Scientist: The target is a NIPSNAP domain-containing protein from Gemmatimonadota: MKTIHTSLAACLVIAAASGITETAGAQASTRAYREGSVIQVSYIRTKPGMFDRYMQYLDGPYKTNLEAQKAAGIVLDYGIYASDPRTPTDHDILLTVVYKNWGALDNLADRSDAIVNRALQSTPEQRAQQFIDRGAMRESLGSRTYQQLLLK

The starting nanobody, numbered sequentially along its chain, is: QVQLQESGGGLVQPGGSLRLSCAASGRIFRISFSSWFRQAPGKEREFVAVAYWKGGKTFYADSVQGRFTVSRDDAKNTVYLQMNSLKPEDTAVYYCAILVGGNYFIGDDYWGQGTQVTVSS

Backbone model:
Amino acid sequence: MKTIHTSLAACLVIAAASGITETAGAQASTRAYREGSVIQVSYIRTKPGMFDRYMQYLDGPYKTNLEAQKAAGIVLDYGIYASDPRTPTDHDILLTVVYKNWGALDNLADRSDAIVNRALQSTPEQRAQQFIDRGAMRESLGSRTYQQLLLK
Amino acid sequence: QVQLQESGGGLVQPGGSLRLSCAASGRIFRISFSSWFRQAPGKEREFVAVAYWKGGKTFYADSVQGRFTVSRDDAKNTVYLQMNSLKPEDTAVYYCAILVGGNYFIGDDYWGQGTQVTVSS
């Protein structure tokens, strides 16, 4: 009689573990991973004396536009990181943009044009001037796009 | 790394024509738009023309509308500015720039070093 009650209590404690609802295992049985989100990383080198001016640009029109694209579901998130440059030619800022998947990059300009144009509220000439101004603040060192791979 | 080189500048009489070229070195890449700017002596750099790759839209400064035309050759990674009916006020250093990838805020910018255009009356 005593041993039966002890066994039932132990079973209830084990059952309290929450199951992970996240599905493990790829759609293809041979894969050790599943595909996650896609991140674009832009490598930026600010010009001498221009770091604070570039941060003002990022806090202004850049943030306004990226928040609008996030609200529209075109991007999932974005980030701005200071780096630890090893040489004078290294990047000192990373810009990151997170997308749902590779397909979210298809026709990105077309899908975002209305949002970009509304956020800029600018003529082509005003936009060209803003392009000149940001080119005076920093160099683009290129970008690379990655897909997150999630292990089982 | 992508580098841009302008060419095709020079001395021309009023009413003449020139074609500027902007050649990109490096791999084939997706251009979002290209733009031409100019800077005359003692003046600020000013917009001349922009061409968007998707949709084929082009825009021109009022001072060059109807006289200048932007075109491209994707196989050569080259953008052109055809300048017709040139006037002394078109005298400037002409620069090209391109935006690669993304949209206006997300793409990478590349700039050329400029080419001199002189229209002598």

Colleague: All structures and effects here are computed predictions about the interface, not measurements.

Scientist: What does Tyr52→Ile do in the nanobody's CDR2, where the tyrosine only grazes the target's Arg127?

Colleague: The predicted effect is negative. Isoleucine meets the target's Pro124, Glu125 and Ala128, but the pose shifts and CDR3 loses contacts, which probably outweighs the gain.

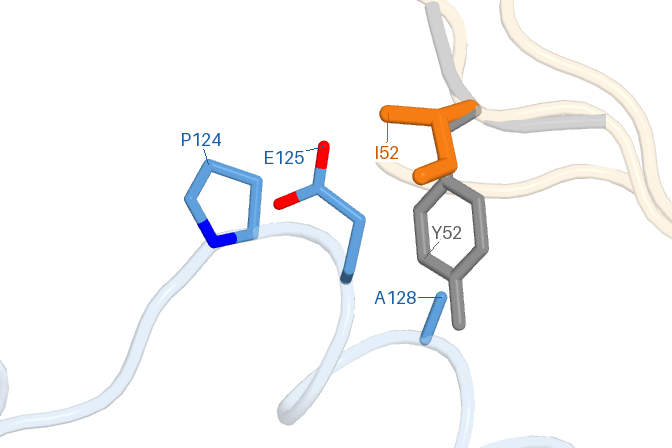
Tyr52→Ile near Pro124, Glu125 and Ala128, with the old side chain gray, the new orange and the target blue. In every panel, a dashed line is a polar contact in that particular model; the text counts only contacts that most of the models share.

Scientist: And Phe105→Tyr + Asp108→Leu in CDR3? Phe105 lies against the target's Pro61, Tyr62, Asn65, Val116 and Leu120, while Asp108 hydrogen-bonds to its Ser143.

Colleague: Strongly negative, with no reliable pose predicted. Burying a hydroxyl or losing the aspartate's bonds could each be responsible.

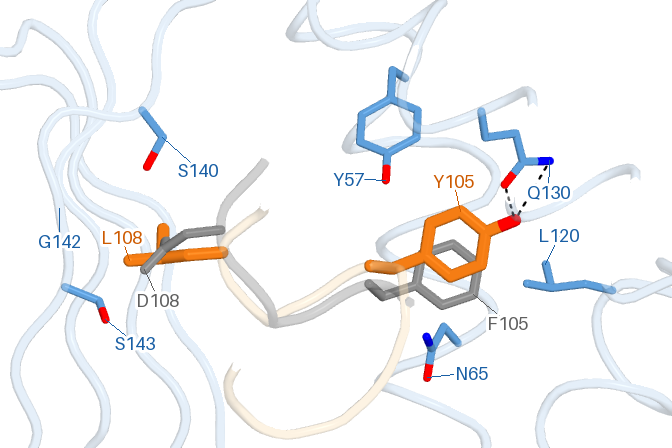
Phe105→Tyr + Asp108→Leu, with the target's Asn65, Leu120 and Ser143.

Scientist: What about Ile106→Gln in CDR3? Isoleucine touches the target's Val97, and its backbone bonds to Gln40.

Colleague: The predicted effect is positive, making this the current lead. Glutamine keeps the backbone bond and adds hydrogen bonds to the target's Gln69 and Tyr99, apparently satisfying polar groups that isoleucine cannot.

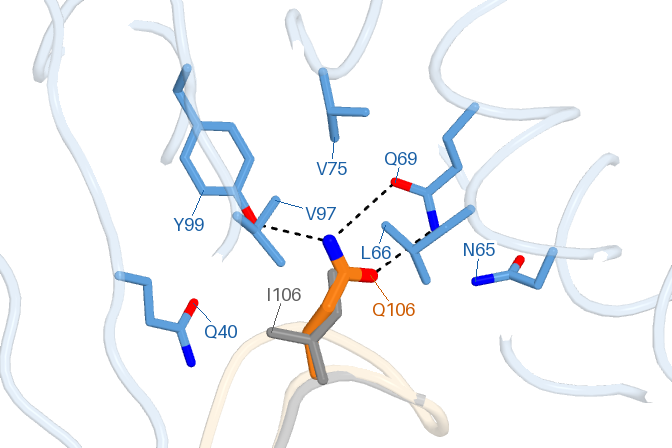
Ile106→Gln, with the target's Gln40, Gln69 and Tyr99.

Scientist: Take Phe59→Ser + Tyr104→Val. Phe59 in CDR2 touches the target's Pro124, and Tyr104 in CDR3 lies against its Leu120, Arg127, Phe131 and Arg134.

Colleague: The prediction is negative. Serine makes no lasting contact, while valine keeps only part of the tyrosine's packing and loses its bonds to the target backbone. Either loss of ring surface could matter.

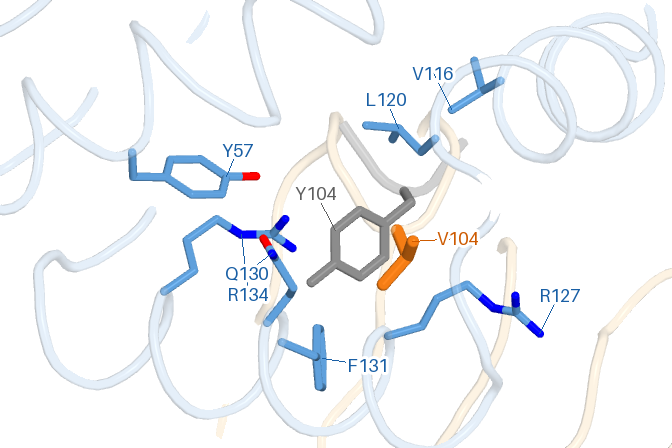
Tyr104→Val, with the target's Arg127, Phe131 and Arg134.

Scientist: How about Phe105→Lys + Asp109→Leu? Phe105 occupies the target's Pro61–Leu120 patch. Asp109 in CDR3 forms salt bridges with the target's Arg134 and Arg138, and a backbone bond to Ser140.

Colleague: The predicted effect is sharply negative, and no pose is trustworthy. A charge in a largely nonpolar patch and the removal of the arginines' partner are both plausible causes.

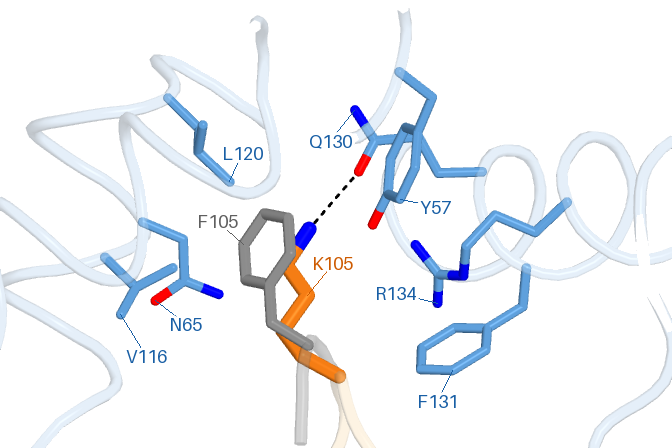
Phe105→Lys, with the target's Tyr57, Val116 and Leu120.

Scientist: What does Phe105→Trp do alone in that patch?

Colleague: The predicted effect is neutral, so the current lead stays. Tryptophan keeps the contacts, reaches the target's Tyr57 and hydrogen-bonds to its Asn65. The larger ring seems to fit without adding benefit.

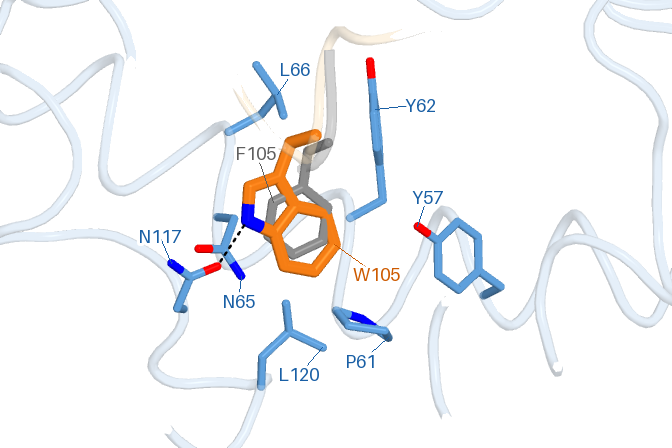
Phe105→Trp, with the target's Tyr57, Asn65 and Leu120.

Scientist: And Phe33→Tyr + Phe105→Ile + Asp109→Tyr? Phe33 in CDR1 touches the target's Phe131, and the other two hold the patch and the arginines.

Colleague: Together their predicted effect is negative. Tyr33 bonds to the target's Asp113 instead, Ile105 loses Pro61 and Val116, and Tyr109 retains only Phe131. The missing salt bridges are a likely cost, though this design cannot isolate them.

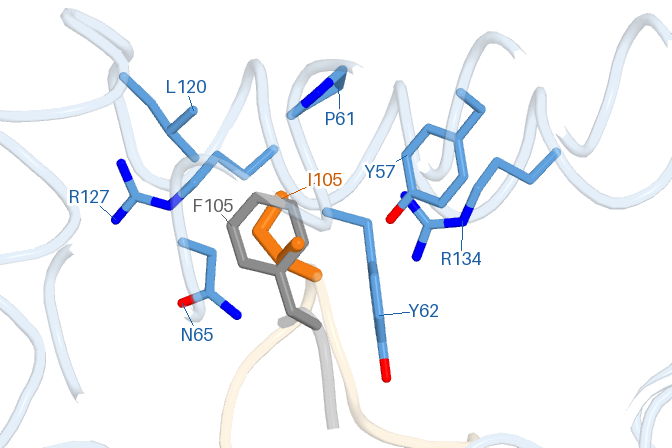
Phe105→Ile, with the target's Tyr62, Asn65 and Leu120.

Scientist: Does Ala97→Gly matter at the base of CDR3, where alanine touches the target's Phe131?

Colleague: The prediction is essentially unchanged, and alanine stays. Glycine hardly reaches Phe131, but the nanobody's Ser35 now contacts it, perhaps compensating.

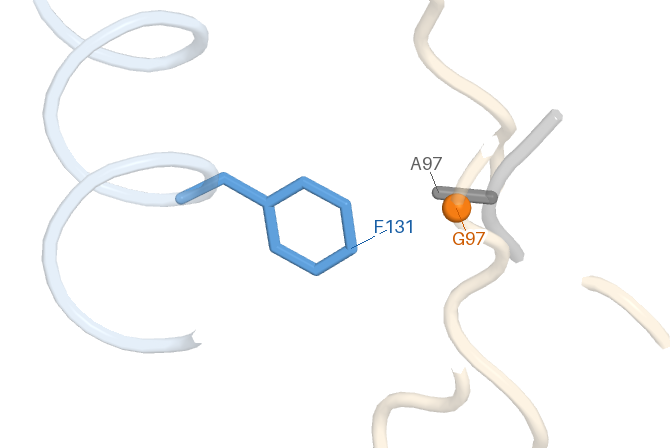
Ala97→Gly beside the target's Phe131.

Scientist: Consider Tyr52→Trp + Phe59→Leu + Asp109→Glu. The old residues respectively brush the target's Arg127, touch its Pro124 and pair with its arginines.

Colleague: A large negative effect is predicted. Trp52 reaches Pro124 and Ala128, while Leu59 loses Pro124. Glu109 keeps both salt bridges but loses the backbone bond to Ser140. Charge alone may be insufficient, although the CDR2 replacements could also be responsible.

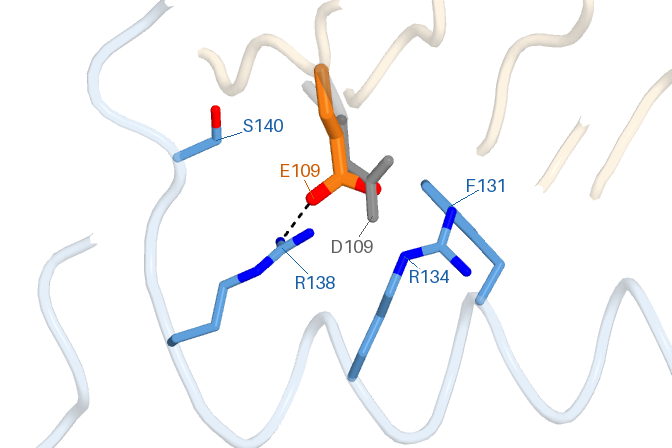
Asp109→Glu, with the target's Arg134, Arg138 and Ser140.

Scientist: What if Asp109→Tyr alone replaces the arginines' partner?

Colleague: The predicted effect is strongly negative. Tyrosine touches the target's Phe131, but the salt bridges and Ser140 bond vanish, suggesting packing cannot substitute for them. The contacts don't explain why the earlier triple replacement containing it suffers less.

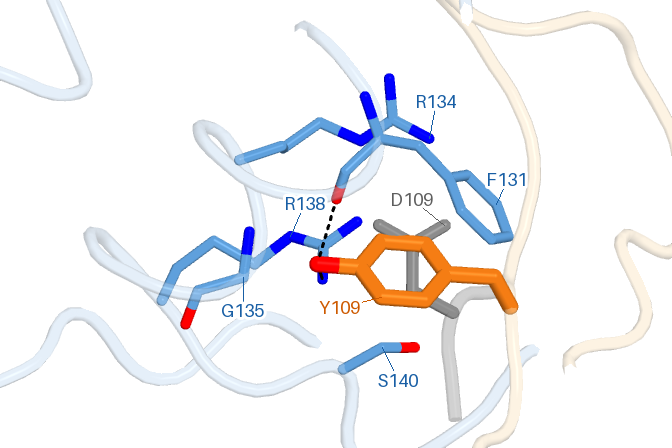
Asp109→Tyr, with the target's Phe131, Arg134 and Arg138.

Scientist: And Asp109→Gly, removing that side chain altogether?

Colleague: Again the prediction is heavily negative. Glycine only skims the target's Phe131, Arg138 and Ser140. Since both small and bulky replacements fare poorly, aspartate's own interactions probably matter.

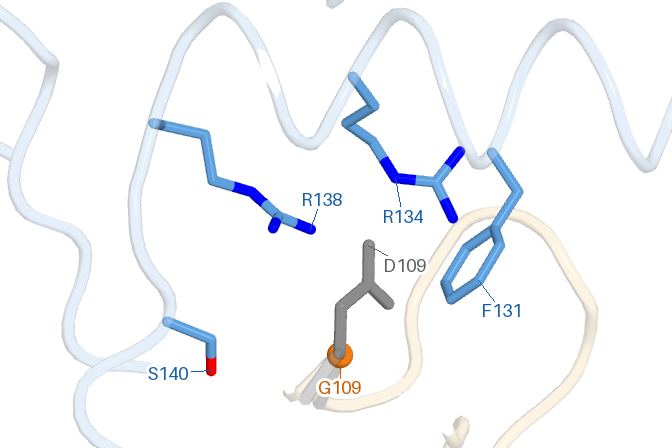
Asp109→Gly, with the target's Arg134, Arg138 and Ser140.

Scientist: What about Gly102→Phe + Tyr104→Phe + Phe105→Trp in CDR3? Gly102 grazes the target's Leu108 and Ala109, Tyr104 lies along its Arg127–Arg134 stretch, and Phe105 occupies the patch.

Colleague: This design has a positive predicted effect and becomes the current lead. Phe102 meets the target's Leu105 and Leu108. Phe104 keeps most of the packing without the hydroxyl's bonds, and Trp105 again adds Tyr57 and the Asn65 bond. Covering the leucines may help, but no replacement earns sole credit.

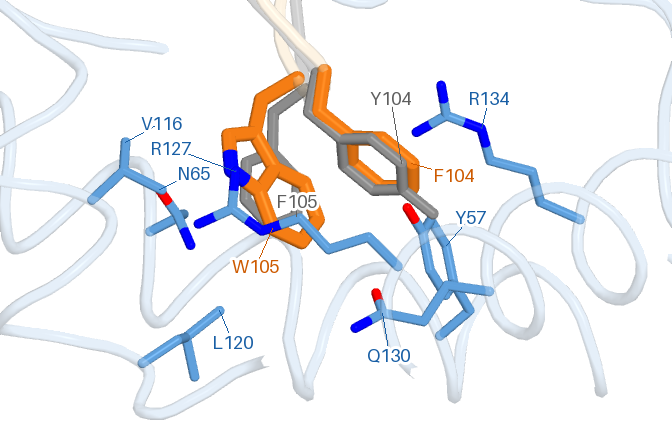
Tyr104→Phe + Phe105→Trp, with the target's Tyr57, Asn65 and Arg127.

Scientist: Does Trp105→Phe change things, given tryptophan's contacts with the target's Tyr57 and Asn65?

Colleague: The predicted effect is positive, and it is carried forward. Phenylalanine gives up Tyr57 and the hydrogen bond but touches the target's Ala119. The nanobody's Phe104 gains Leu120, and its Lys54 pairs with Asp113. The smaller ring may let its neighbors settle, and the preceding gain probably comes from positions 102 or 104.

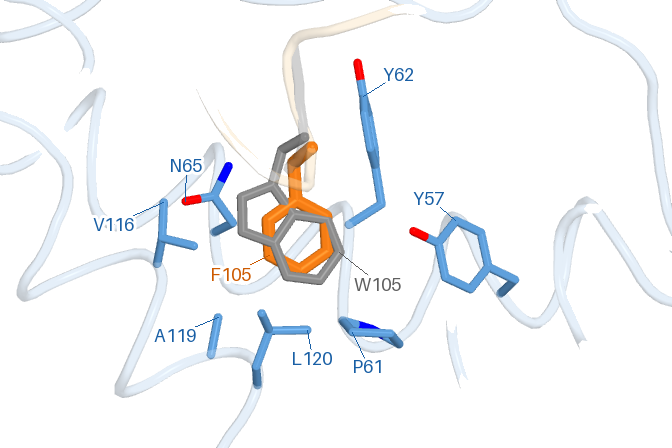
Trp105→Phe, with the target's Val116, Ala119 and Leu120.

Scientist: And Asn103→Phe in CDR3? Asparagine hydrogen-bonds to the target's Ser112 and touches its Val116.

Colleague: That comes out negative in the prediction. The ring adds the target's Gln69 and Leu108, but the hydrogen bond goes, as do the nanobody's Lys54–Asp113 bridge and Phe104–Leu120 contact. Extra bulk may displace the loop.

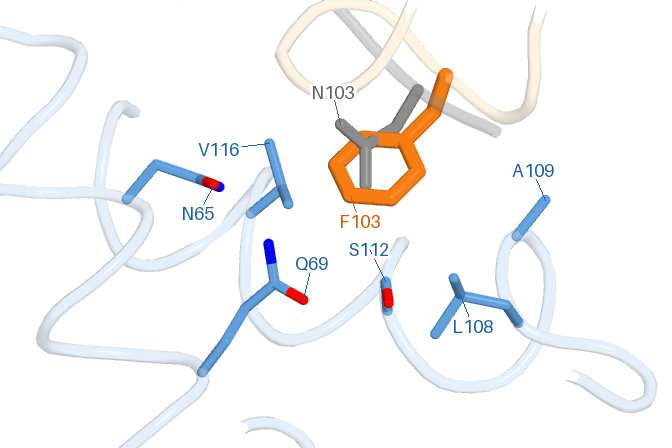
Asn103→Phe, with the target's Gln69, Leu108 and Ser112.

Scientist: How does Phe33→Val + Phe102→Ile + Gln106→Ile fare? The old residues meet, respectively, the target's Phe131, its two leucines, and its Gln69 and Tyr99.

Colleague: The predicted effect is negative. Val33 loses steady contact, Ile102 reaches only Leu108, and Ile106 trades hydrogen bonds for contact with Val97. Undoing the earlier glutamine gain probably contributes.

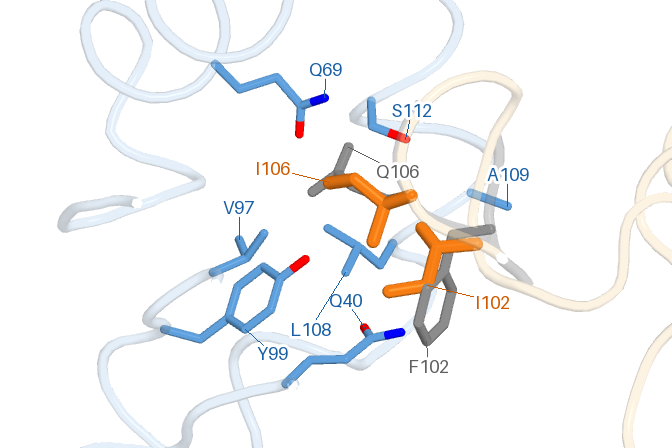
Phe102→Ile + Gln106→Ile, with the target's Gln69, Val97 and Leu108.

Scientist: What about Asn103→Gln, lengthening the amide that bonds to the target's Ser112?

Colleague: Its predicted effect is markedly negative. Gln103 bonds instead to the target's Gln69 and Tyr99, possibly competing with the nanobody's Gln106, and Lys54 loses its salt bridges. As with phenylalanine, a larger side chain seems disruptive here.

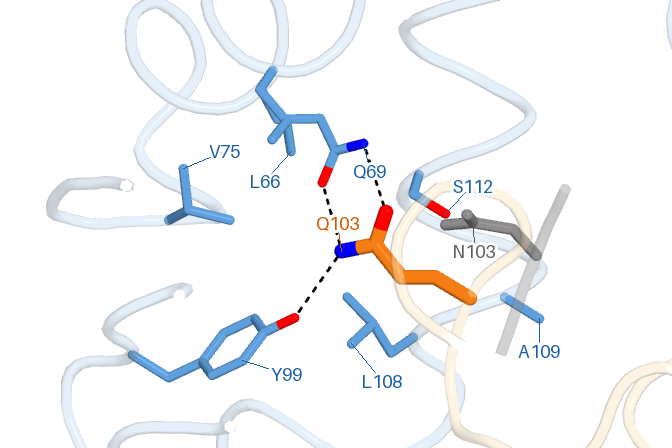
Asn103→Gln, with the target's Gln69, Tyr99 and Ser112.

Scientist: And Leu99→Val + Phe105→Trp? Leu99 in CDR3 touches the target's Phe131, while Phe105 lies in the patch.

Colleague: The pair has a positive predicted effect and becomes the current lead. Valine keeps Phe131, while Trp105 touches Pro61, Asn65 and Leu120 and bonds through its backbone to Tyr57. The nanobody's Arg30 and Phe33 also gain contacts. Tryptophan alone shows no advantage earlier, so the smaller valine may allow a different fit, but neither is isolated here.

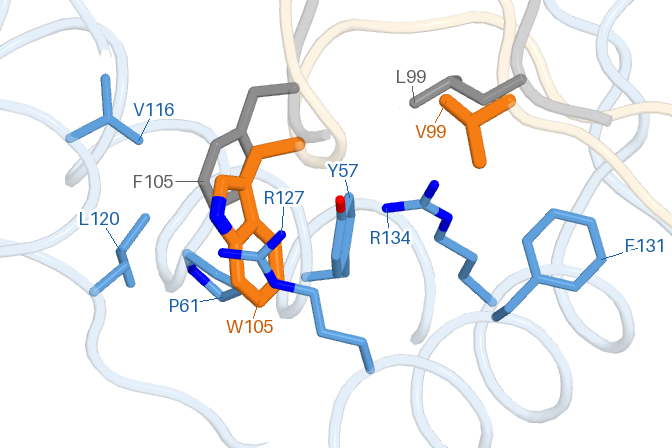
Leu99→Val + Phe105→Trp, with the target's Tyr57, Leu120 and Phe131.

Scientist: Which design is best overall?

Colleague: That one, predicted to be far better than the start, with a confidently modelled interface. It carries Leu99→Val + Gly102→Phe + Tyr104→Phe + Phe105→Trp + Ile106→Gln: QVQLQESGGGLVQPGGSLRLSCAASGRIFRISFSSWFRQAPGKEREFVAVAYWKGGKTFYADSVQGRFTVSRDDAKNTVYLQMNSLKPEDTAVYYCAIVVGFNFWQGDDYWGQGTQVTVSS

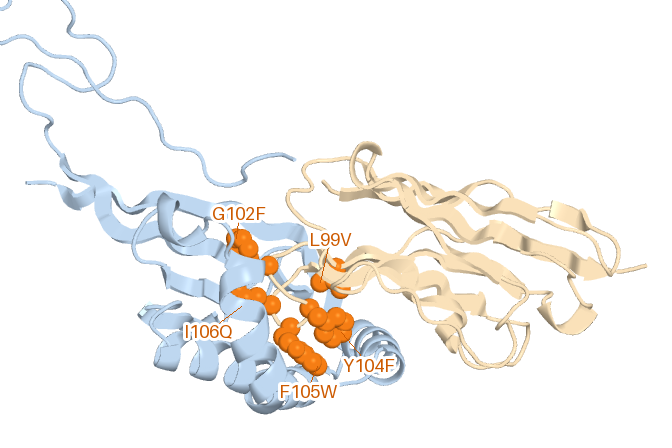
The final complex, with the target pale blue, the nanobody pale orange and the changed side chains as orange spheres.

Scientist: So what does this target want from a binder?

Colleague: The predictions favor a CDR3 combining aromatic packing with well-placed polar groups. They favor aspartate at 109 for the target's Arg134 and Arg138, glutamine at 106 for its Gln69 and Tyr99, and compact asparagine at 103. Position 105 suits phenylalanine or tryptophan, depending on its neighbors.

With less isolated evidence, they favor phenylalanine at 102 and 104, valine at 99, and keeping Asp108, Phe33 and Phe59. The nanobody's framework residues Phe37, Phe47 and Trp111 also cover the target's Glu125–Ile132 helix.

They disfavor replacing Asp109, enlarging Asn103, or putting isoleucine at 52 or 106. New contacts often fail to help when existing ones are displaced.